# Mutating an antibody Fv against a DUF3052 domain-containing protein

The target was a DUF3052 domain-containing protein from Alphaproteobacteria, possibly a single domain of it.

Target sequence: MRTSSPAGYSGRPLVAKLGFKPGWSVRAINPPPHYADLMAEAVDIRFDPDARDADAAHLFLHGPEPLAEVAATEIAHLRPGGMLWLSWAKKSSPRHAGITEDLLRAEVLPLGWVDVKVCAVDADWSGLKFLRRRG

Starting Fv: VH: EVQLVESGGGLVQPGRSLRLSCAASGFTFTILRSNWVRQAPGKGLEWVSGISGTRGSTSYADSVQGRFTISRDNGKNSLYLQMNSLRAEDTALYFCAKLVAGPGGVSLNYVWGQGTMVTVSS VL: QSELTQPRSVSGSPGQSVTISCTGSSSNIGYGNLVHWYQQHPGKAPKLLISGASIRASGVPDRFSGSKSGNTASLTISGLQAEDEADYYCQSTDYSSSRSVFGTGTDVTVL

A model of the two together, with the target as the first chain:
Amino acid sequence: MRTSSPAGYSGRPLVAKLGFKPGWSVRAINPPPHYADLMAEAVDIRFDPDARDADAAHLFLHGPEPLAEVAATEIAHLRPGGMLWLSWAKKSSPRHAGITEDLLRAEVLPLGWVDVKVCAVDADWSGLKFLRRRG
Amino acid sequence: EVQLVESGGGLVQPGRSLRLSCAASGFTFTILRSNWVRQAPGKGLEWVSGISGTRGSTSYADSVQGRFTISRDNGKNSLYLQMNSLRAEDTALYFCAKLVAGPGGVSLNYVWGQGTMVTVSS
Amino acid sequence: QSELTQPRSVSGSPGQSVTISCTGSSSNIGYGNLVHWYQQHPGKAPKLLISGASIRASGVPDRFSGSKSGNTASLTISGLQAEDEADYYCQSTDYSSSRSVFGTGTDVTVL
């Protein structure tokens, strides 16, 4: 019987699906209360919302946020070559607040960043990975 | 080089209308937040209205809701404030202020214009 | 229409530190809201010092720092200099209404 999987369908740990690596600092912003459980397999990763020149930011959007502004603020905290993950509640979740993958693209692409990967974070949350457009 | 220049202020009687403009140079208008902020003589800063996002979501201070309309024209790099039913308490220096990002989004600043004076008096 | 609460004035001698508080509500500061700080010299337009509660704007000396805890954001000026004498304002956006608000303003005097 297949009763549950880790976050994501592939069976890989979520930290690996997000591409977070040992030695990194990651800004987890407004994460769900169980985020530490989702990251239980992280090895040598510092989750610090105050990190500067961070390797990654994982921003959870709960609905009312000014998307482009909060995304731009997190981008400003990243090292060159850092990555931005934006997470939102799926349509199937009772936490859904009208945020869609297309809205995230519309708000972030004008900042010079492009989406490169989508994944499930858990049963309620999806994630979309952005990288700075090579120019 | 990045500049904002407000225009359209002046002396008007209560109940009349004015349209303020804010022209940007040195950058292309983006979806990042643009605001009108006013400062009555000798007083602090008061946020008036803002517009942001791809859909141009607008918001207004309670004191101006229903009377003022913010708009933007990204093709002309311009921000506008239509002010109807003006009152004496609307007398202030009106600034536009625009959130801008540096190359690749790696830095943020708010660019402010010099302000345009609106005086509402009989 | 709400305002963020700041002390009316603070003062310090050259070389000292001062801290300006900016207190709001759970909806306009406490939810993780972005808080910005501005400096305004007489007759001038405001200038951004700190964005997002703690990020110094380009060209701002590192003696300016910001932090946020609960419903209060703070601006600290260490190593006060004469040119720091100005009015200081905080600003946040209430995410539920998308309305922005400024603080009441603080007059900083260098003794």

All structures and changes in binding described here were computed, and none was checked by experiment. Residues are numbered sequentially along each chain, not by an antibody scheme.

The starting Fv sat mainly against the target's helices. Heavy-chain Ile31 and Leu32 covered a patch formed by target Ala68, Glu107, Pro110 and Leu111, while CDR-H3 reached target Glu69, Ala72, Thr73 and Trp113. Light-chain Leu34 lay against target Glu69, Val70 and Thr73, and light-chain Tyr95 met the target loop from Pro64 to Pro66.

## Heavy-chain Thr30→Ile / light-chain Tyr31→Phe

This pair was predicted to be beneficial, and the design became the current lead. Heavy-chain Thr30 had made no steady contact, whereas isoleucine packed against target Leu111. Light-chain Tyr31 had only grazed the target; phenylalanine rested on target His62 and Glu65, and its backbone hydrogen-bonded to Asn30. Added nonpolar contact at either site may explain the gain.

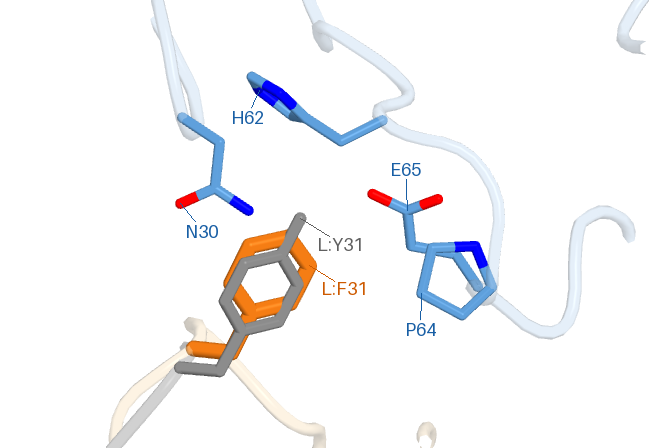
Light-chain Tyr31→Phe beside target Asn30, His62 and Glu65, with the old side chain gray, the new one orange and target residues blue. Only one of the repeated predictions is pictured each time, with dashes for its possible hydrogen bonds; the text follows the consensus of the predictions, so the two can differ.

## Heavy-chain Ile30→Trp/Leu32→Ile / light-chain Phe31→His/Ser54→Leu

Predicted affinity was lower with these mutations, and they were dropped. Heavy-chain Trp30 touched target Pro110 instead of Leu111, which heavy-chain Ile32 picked up. Light-chain His31 lost the packing on target His62 and Glu65, and light-chain Leu54 traded hydrogen bonds to target Arg52 and His77 for contact with Asp50. The light-chain losses may have outweighed the gains.

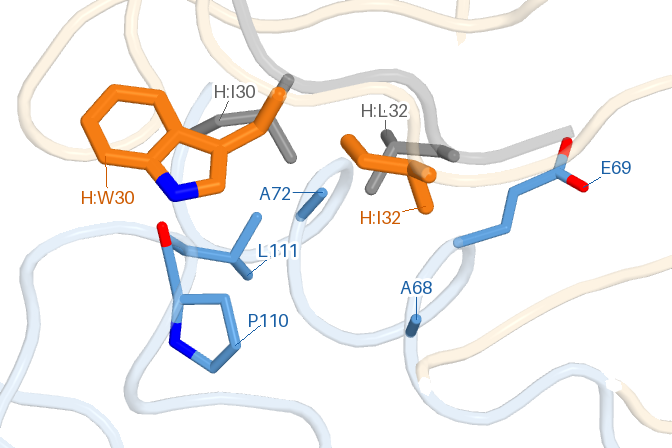
Heavy-chain Ile30→Trp/Leu32→Ile near target Ala68, Glu69, Pro110 and Leu111.

## Heavy-chain Leu108→Asp / light-chain Phe31→Glu

The two acidic mutations were predicted to weaken binding greatly, so the lead stood. Heavy-chain Leu108 had contacted target Ala72 and Thr73, and light-chain Phe31 had lain against target His62 and Glu65. The variant could not be placed reliably, but carboxylates plausibly suit neither site: they are costly to bury, and this surface is already acidic.

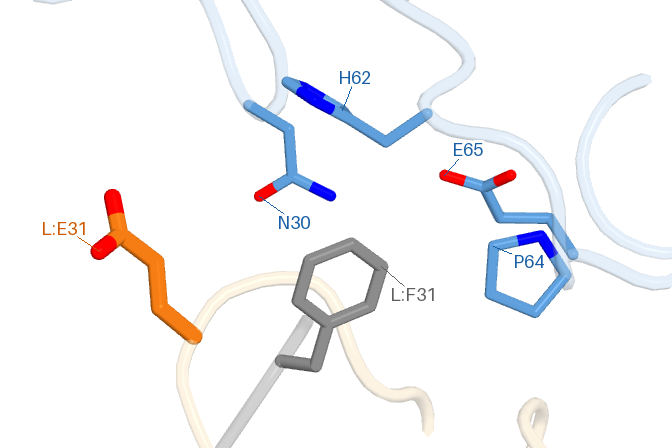
Light-chain Phe31→Glu, laid onto the earlier pose, near target His62 and Glu65.

## Heavy-chain Leu32→Asn/Arg33→Gly/Pro103→Glu/Gly104→Ala

This combination was predicted to be strongly deleterious and was discarded. In the lead's heavy chain, Leu32 packed against target Ala68 and Glu69, Arg33 formed a salt bridge with that glutamate, and Pro103 had no steady partner. The heavy-chain Gly104 backbone bonded to target Leu111, Trp113 and Arg132. Any of these interactions may have suffered, but no dependable pose showed which.

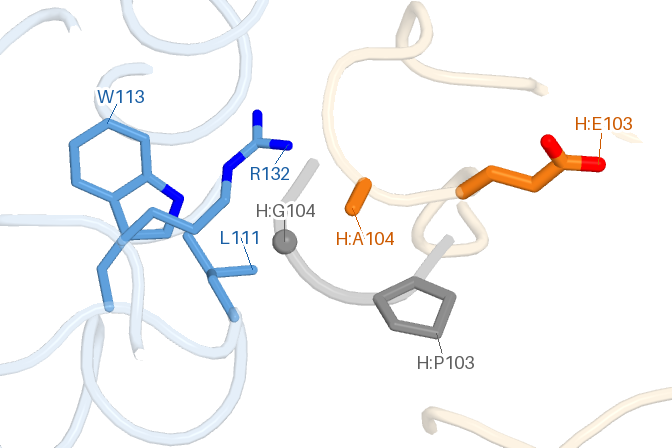
Heavy-chain Pro103→Glu/Gly104→Ala, laid onto the earlier pose, near target Leu111, Trp113 and Arg132.

## Heavy-chain Leu32→Gly/Thr54→Asn

The modelled interface deteriorated sharply with this pair, and the lead was kept. Heavy-chain Asn54 added contacts with target Ala106, but heavy-chain Gly32 merely brushed target Ala68. Salt bridges from heavy-chain Arg33 and Arg55 to target Glu69 and Glu107 also vanished. New hydrogen bonds elsewhere apparently could not repay the lost packing and charge pairing.

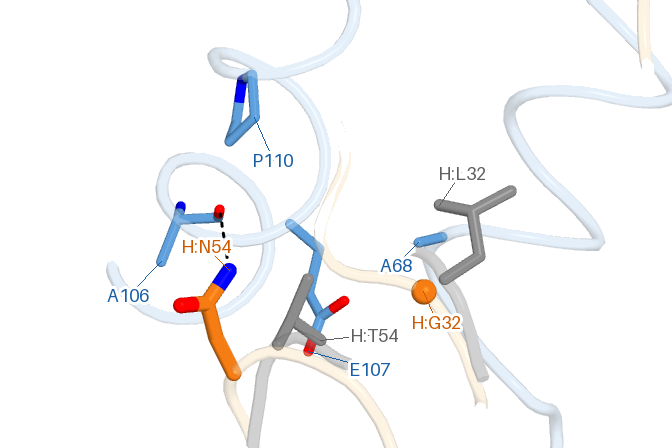
Heavy-chain Leu32→Gly/Thr54→Asn near target Ala68, Ala106 and Glu107, with the old binder laid onto the new pose.

## Heavy-chain Leu99→Tyr / light-chain Gly32→Val

These mutations were predicted to strengthen binding, and both were carried forward. Heavy-chain Tyr99 kept leucine's contact with target Glu69 and added a hydrogen bond to Thr73, which a leucine side chain cannot make. Light-chain Gly32 had scarcely reached target Asn30, whereas valine met the nonpolar target Val70. Nearby, light-chain Asn33 gained a hydrogen bond to target Glu74. Either mutation could account for the improvement.

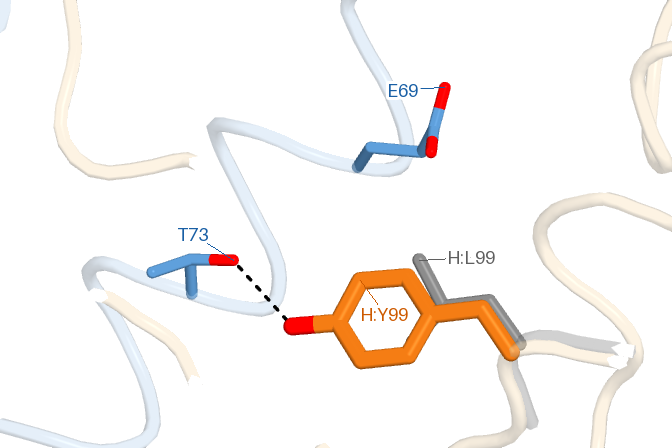
Heavy-chain Leu99→Tyr with target Glu69 and Thr73.

## Light-chain Phe31→Tyr/Val32→Gly

Restoring these two starting residues lowered predicted affinity, so the lead was unchanged. Light-chain Tyr31 gained a hydrogen bond to target Glu65, but glycine gave up target Val70, and light-chain Asn33 lost its bond to target Glu74. This suggested that a side chain at light-chain position 32 was useful, although the two reversions were not separated.

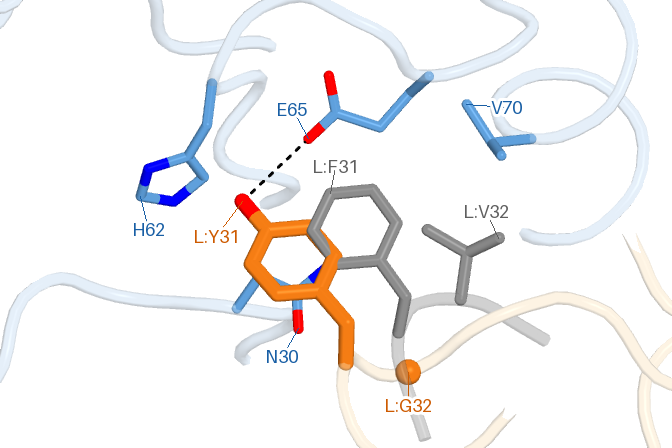
Light-chain Phe31→Tyr/Val32→Gly with target Asn30, His62, Glu65 and Val70.

## Heavy-chain Leu32→Glu/Gly104→Arg

Predicted affinity was far lower for this charged pair, which was set aside. Heavy-chain Leu32 had been resting on target Ala68 and Ala72, and heavy-chain Gly104 had made backbone bonds to target Leu111 and Trp113. No trustworthy pose emerged. Glutamate probably suited the alanine patch poorly, and arginine may have obstructed the close approach that glycine allows.

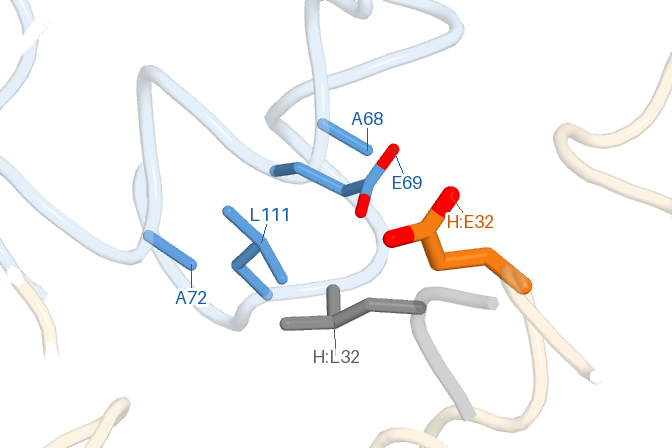
Heavy-chain Leu32→Glu, laid onto the earlier pose, near target Ala68, Glu69 and Ala72.

## Heavy-chain Arg33→Lys/Thr54→Asn/Pro103→Ala / light-chain Ala53→Val

The modelled interface improved with this set, which entered the current lead. Heavy-chain Lys33 still touched target Glu69, though without the salt bridge, and heavy-chain position 54 moved its hydrogen bond from target Glu107 to the Ala106 backbone. Heavy-chain Ala103 remained at the fringe, and light-chain Val53 had no steady contact. Light-chain Phe31 regained target His62, but the contacts did not clearly explain the gain.

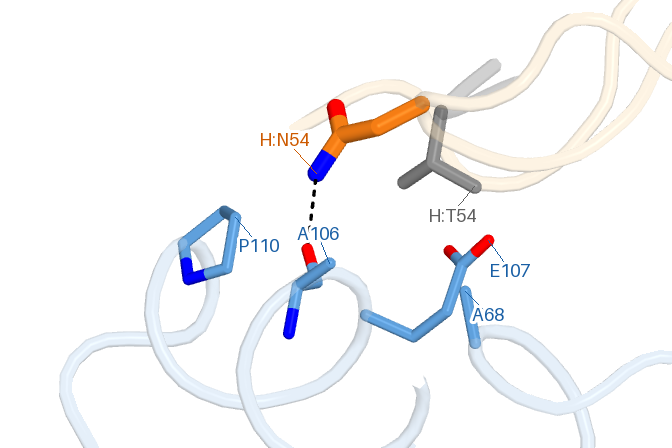
Heavy-chain Thr54→Asn with target Ala106, Glu107 and Pro110.

## Heavy-chain Leu32→Tyr/Ser52→His / light-chain Gly52→Gln/Ile55→Thr

This design was predicted to bind much more weakly and went no further. It altered heavy-chain Leu32 on the target's alanine patch, light-chain Gly52 and Ile55 at target His77, and heavy-chain Ser52, which had no steady contact. Three side chains grew, so crowding was possible, but the pose was too uncertain to tell.

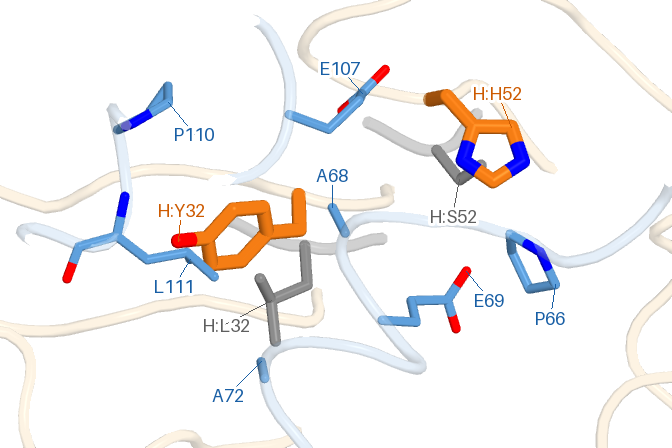
Heavy-chain Leu32→Tyr/Ser52→His, laid onto the earlier pose, near target Ala68, Ala72 and Glu107.

## Heavy-chain Asn54→Arg

Asn54→Arg was predicted to be roughly neutral, and asparagine stayed. Arginine gave up the hydrogen bond to target Ala106 but packed against Pro110 and bonded to Glu107 through its own backbone. The exchange apparently balanced out, and the added charge formed no salt bridge.

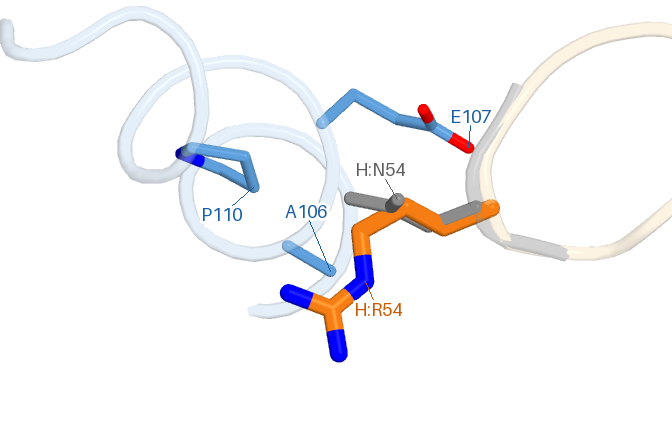
Heavy-chain Asn54→Arg with target Ala106, Glu107 and Pro110.

## Light-chain Val32→Tyr

Val32→Tyr raised predicted affinity and joined the current lead. Valine had packed only against target Val70; tyrosine also reached Leu59 and Pro66 and hydrogen-bonded to the His62 backbone. The ring probably filled this nonpolar patch more fully while finding a polar partner. Elsewhere, a few light-chain contacts lapsed, and heavy-chain Lys33 and Arg55 gained salt bridges to target Glu69 and Glu65.

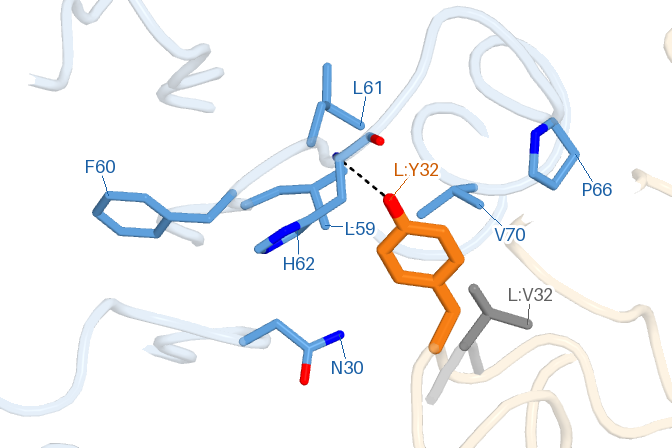
Light-chain Val32→Tyr with target Leu59, His62, Pro66 and Val70.

## Light-chain Leu34→Tyr

Leu34→Tyr was predicted to be highly deleterious, so leucine remained. It had spanned target Pro66, Glu69, Val70 and Thr73. Tyrosine added a hydrogen bond to target Glu69 but lost Pro66 and Thr73, suggesting that a flat ring matched this spot less well than a branched side chain.

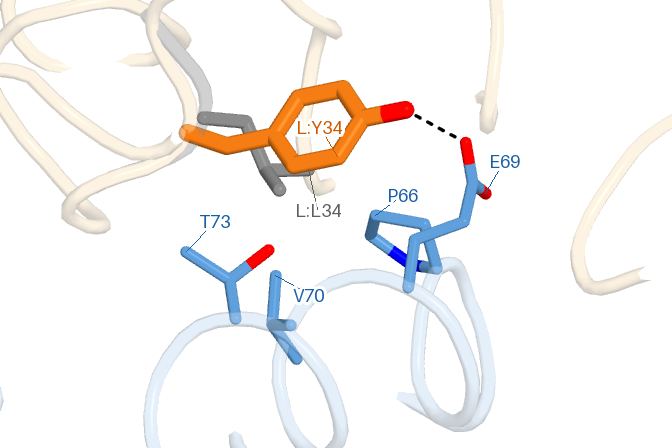
Light-chain Leu34→Tyr with target Pro66, Glu69, Val70 and Thr73.

## Light-chain Tyr32→Met/Tyr95→Thr

Replacing both tyrosines was predicted to weaken binding severely, and neither mutation was kept. Light-chain Tyr32 had covered target Leu59, Pro66 and Val70, and both tyrosines had contacted target His62. Losing the rings was a plausible cause, though the complex could not be modelled with confidence.

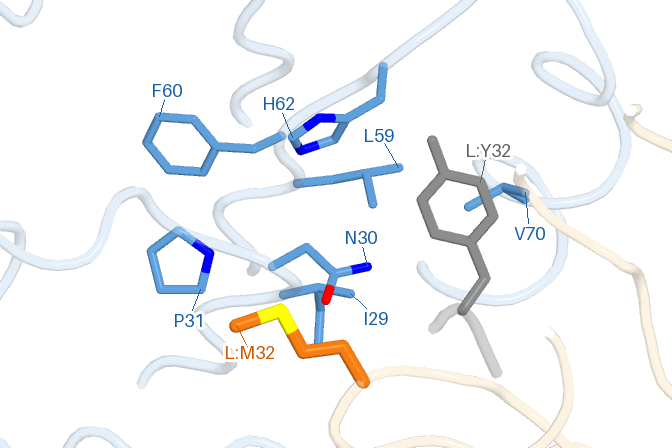
Light-chain Tyr32→Met, laid onto the earlier pose, near target Leu59, His62 and Val70.

## Heavy-chain Leu108→Ile / light-chain Asn33→Gln

With this pair the modelled interface deteriorated markedly, and the lead stood. Heavy-chain Ile108 retained target Ala76 but lost Ala72. Light-chain Gln33 touched target Ile29 in place of asparagine's hydrogen bond to Glu74, and heavy-chain Ser57 let go of target Glu65. Both mutations conserved chemistry, so branching or length probably mattered.

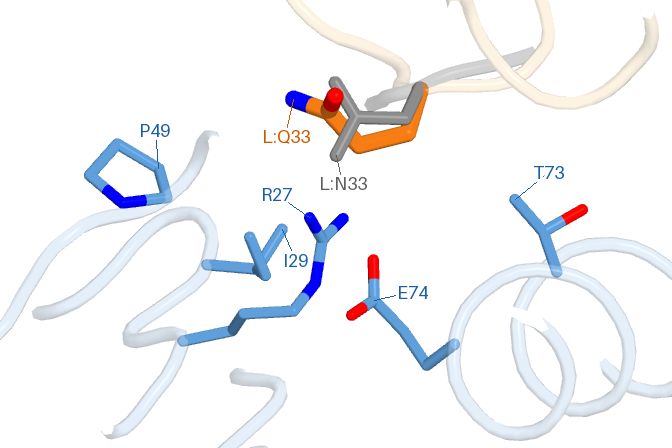
Light-chain Asn33→Gln with target Ile29, Thr73 and Glu74.

## The final design and what the target favors

The best design overall was the lead that emerged from light-chain Val32→Tyr: VH: EVQLVESGGGLVQPGRSLRLSCAASGFTFIILKSNWVRQAPGKGLEWVSGISGNRGSTSYADSVQGRFTISRDNGKNSLYLQMNSLRAEDTALYFCAKYVAGAGGVSLNYVWGQGTMVTVSS VL: QSELTQPRSVSGSPGQSVTISCTGSSSNIGFYNLVHWYQQHPGKAPKLLISGVSIRASGVPDRFSGSKSGNTASLTISGLQAEDEADYYCQSTDYSSSRSVFGTGTDVTVL

It carried heavy-chain Thr30→Ile/Arg33→Lys/Thr54→Asn/Leu99→Tyr/Pro103→Ala and light-chain Tyr31→Phe/Gly32→Tyr/Ala53→Val, and its predicted affinity was far higher than that of the starting Fv.

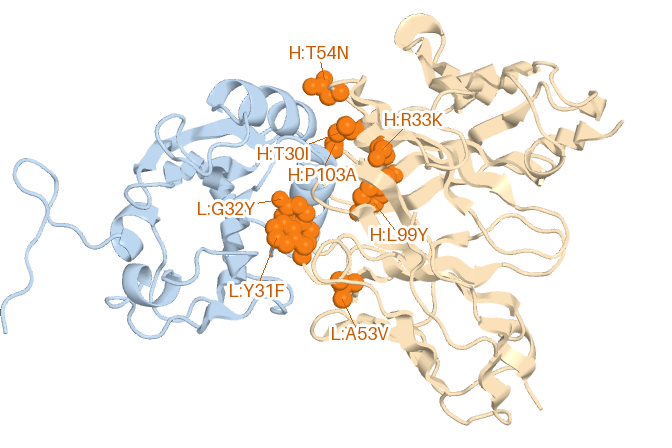
The final complex, with the target pale blue, the binder pale orange and side chains that differ from the start as orange spheres.

The predictions favored close nonpolar packing supported by hydrogen bonds. The clearest preferences, each isolated by a single mutation, were in the light chain: tyrosine over valine at position 32, against target Leu59, Pro66 and Val70, and leucine over tyrosine at position 34.

Evidence from combined mutations favored leucines at heavy-chain positions 32 and 108 over target Ala68, Ala72 and Ala76, heavy-chain Ile30 on target Leu111, and light-chain Phe31 beside target His62. Polar support came from heavy-chain Tyr99 to target Thr73, light-chain Asn33 to target Glu74, and the heavy-chain Gly104 backbone to target Leu111 and Trp113. Basic residues at heavy-chain positions 33 and 55 paired with target glutamates, while heavy-chain position 54 accepted asparagine or arginine.

The predictions disfavored designs that put acids at packing positions, replaced heavy-chain Leu32 or Gly104, or gave up well-fitted packing for an extra hydrogen bond.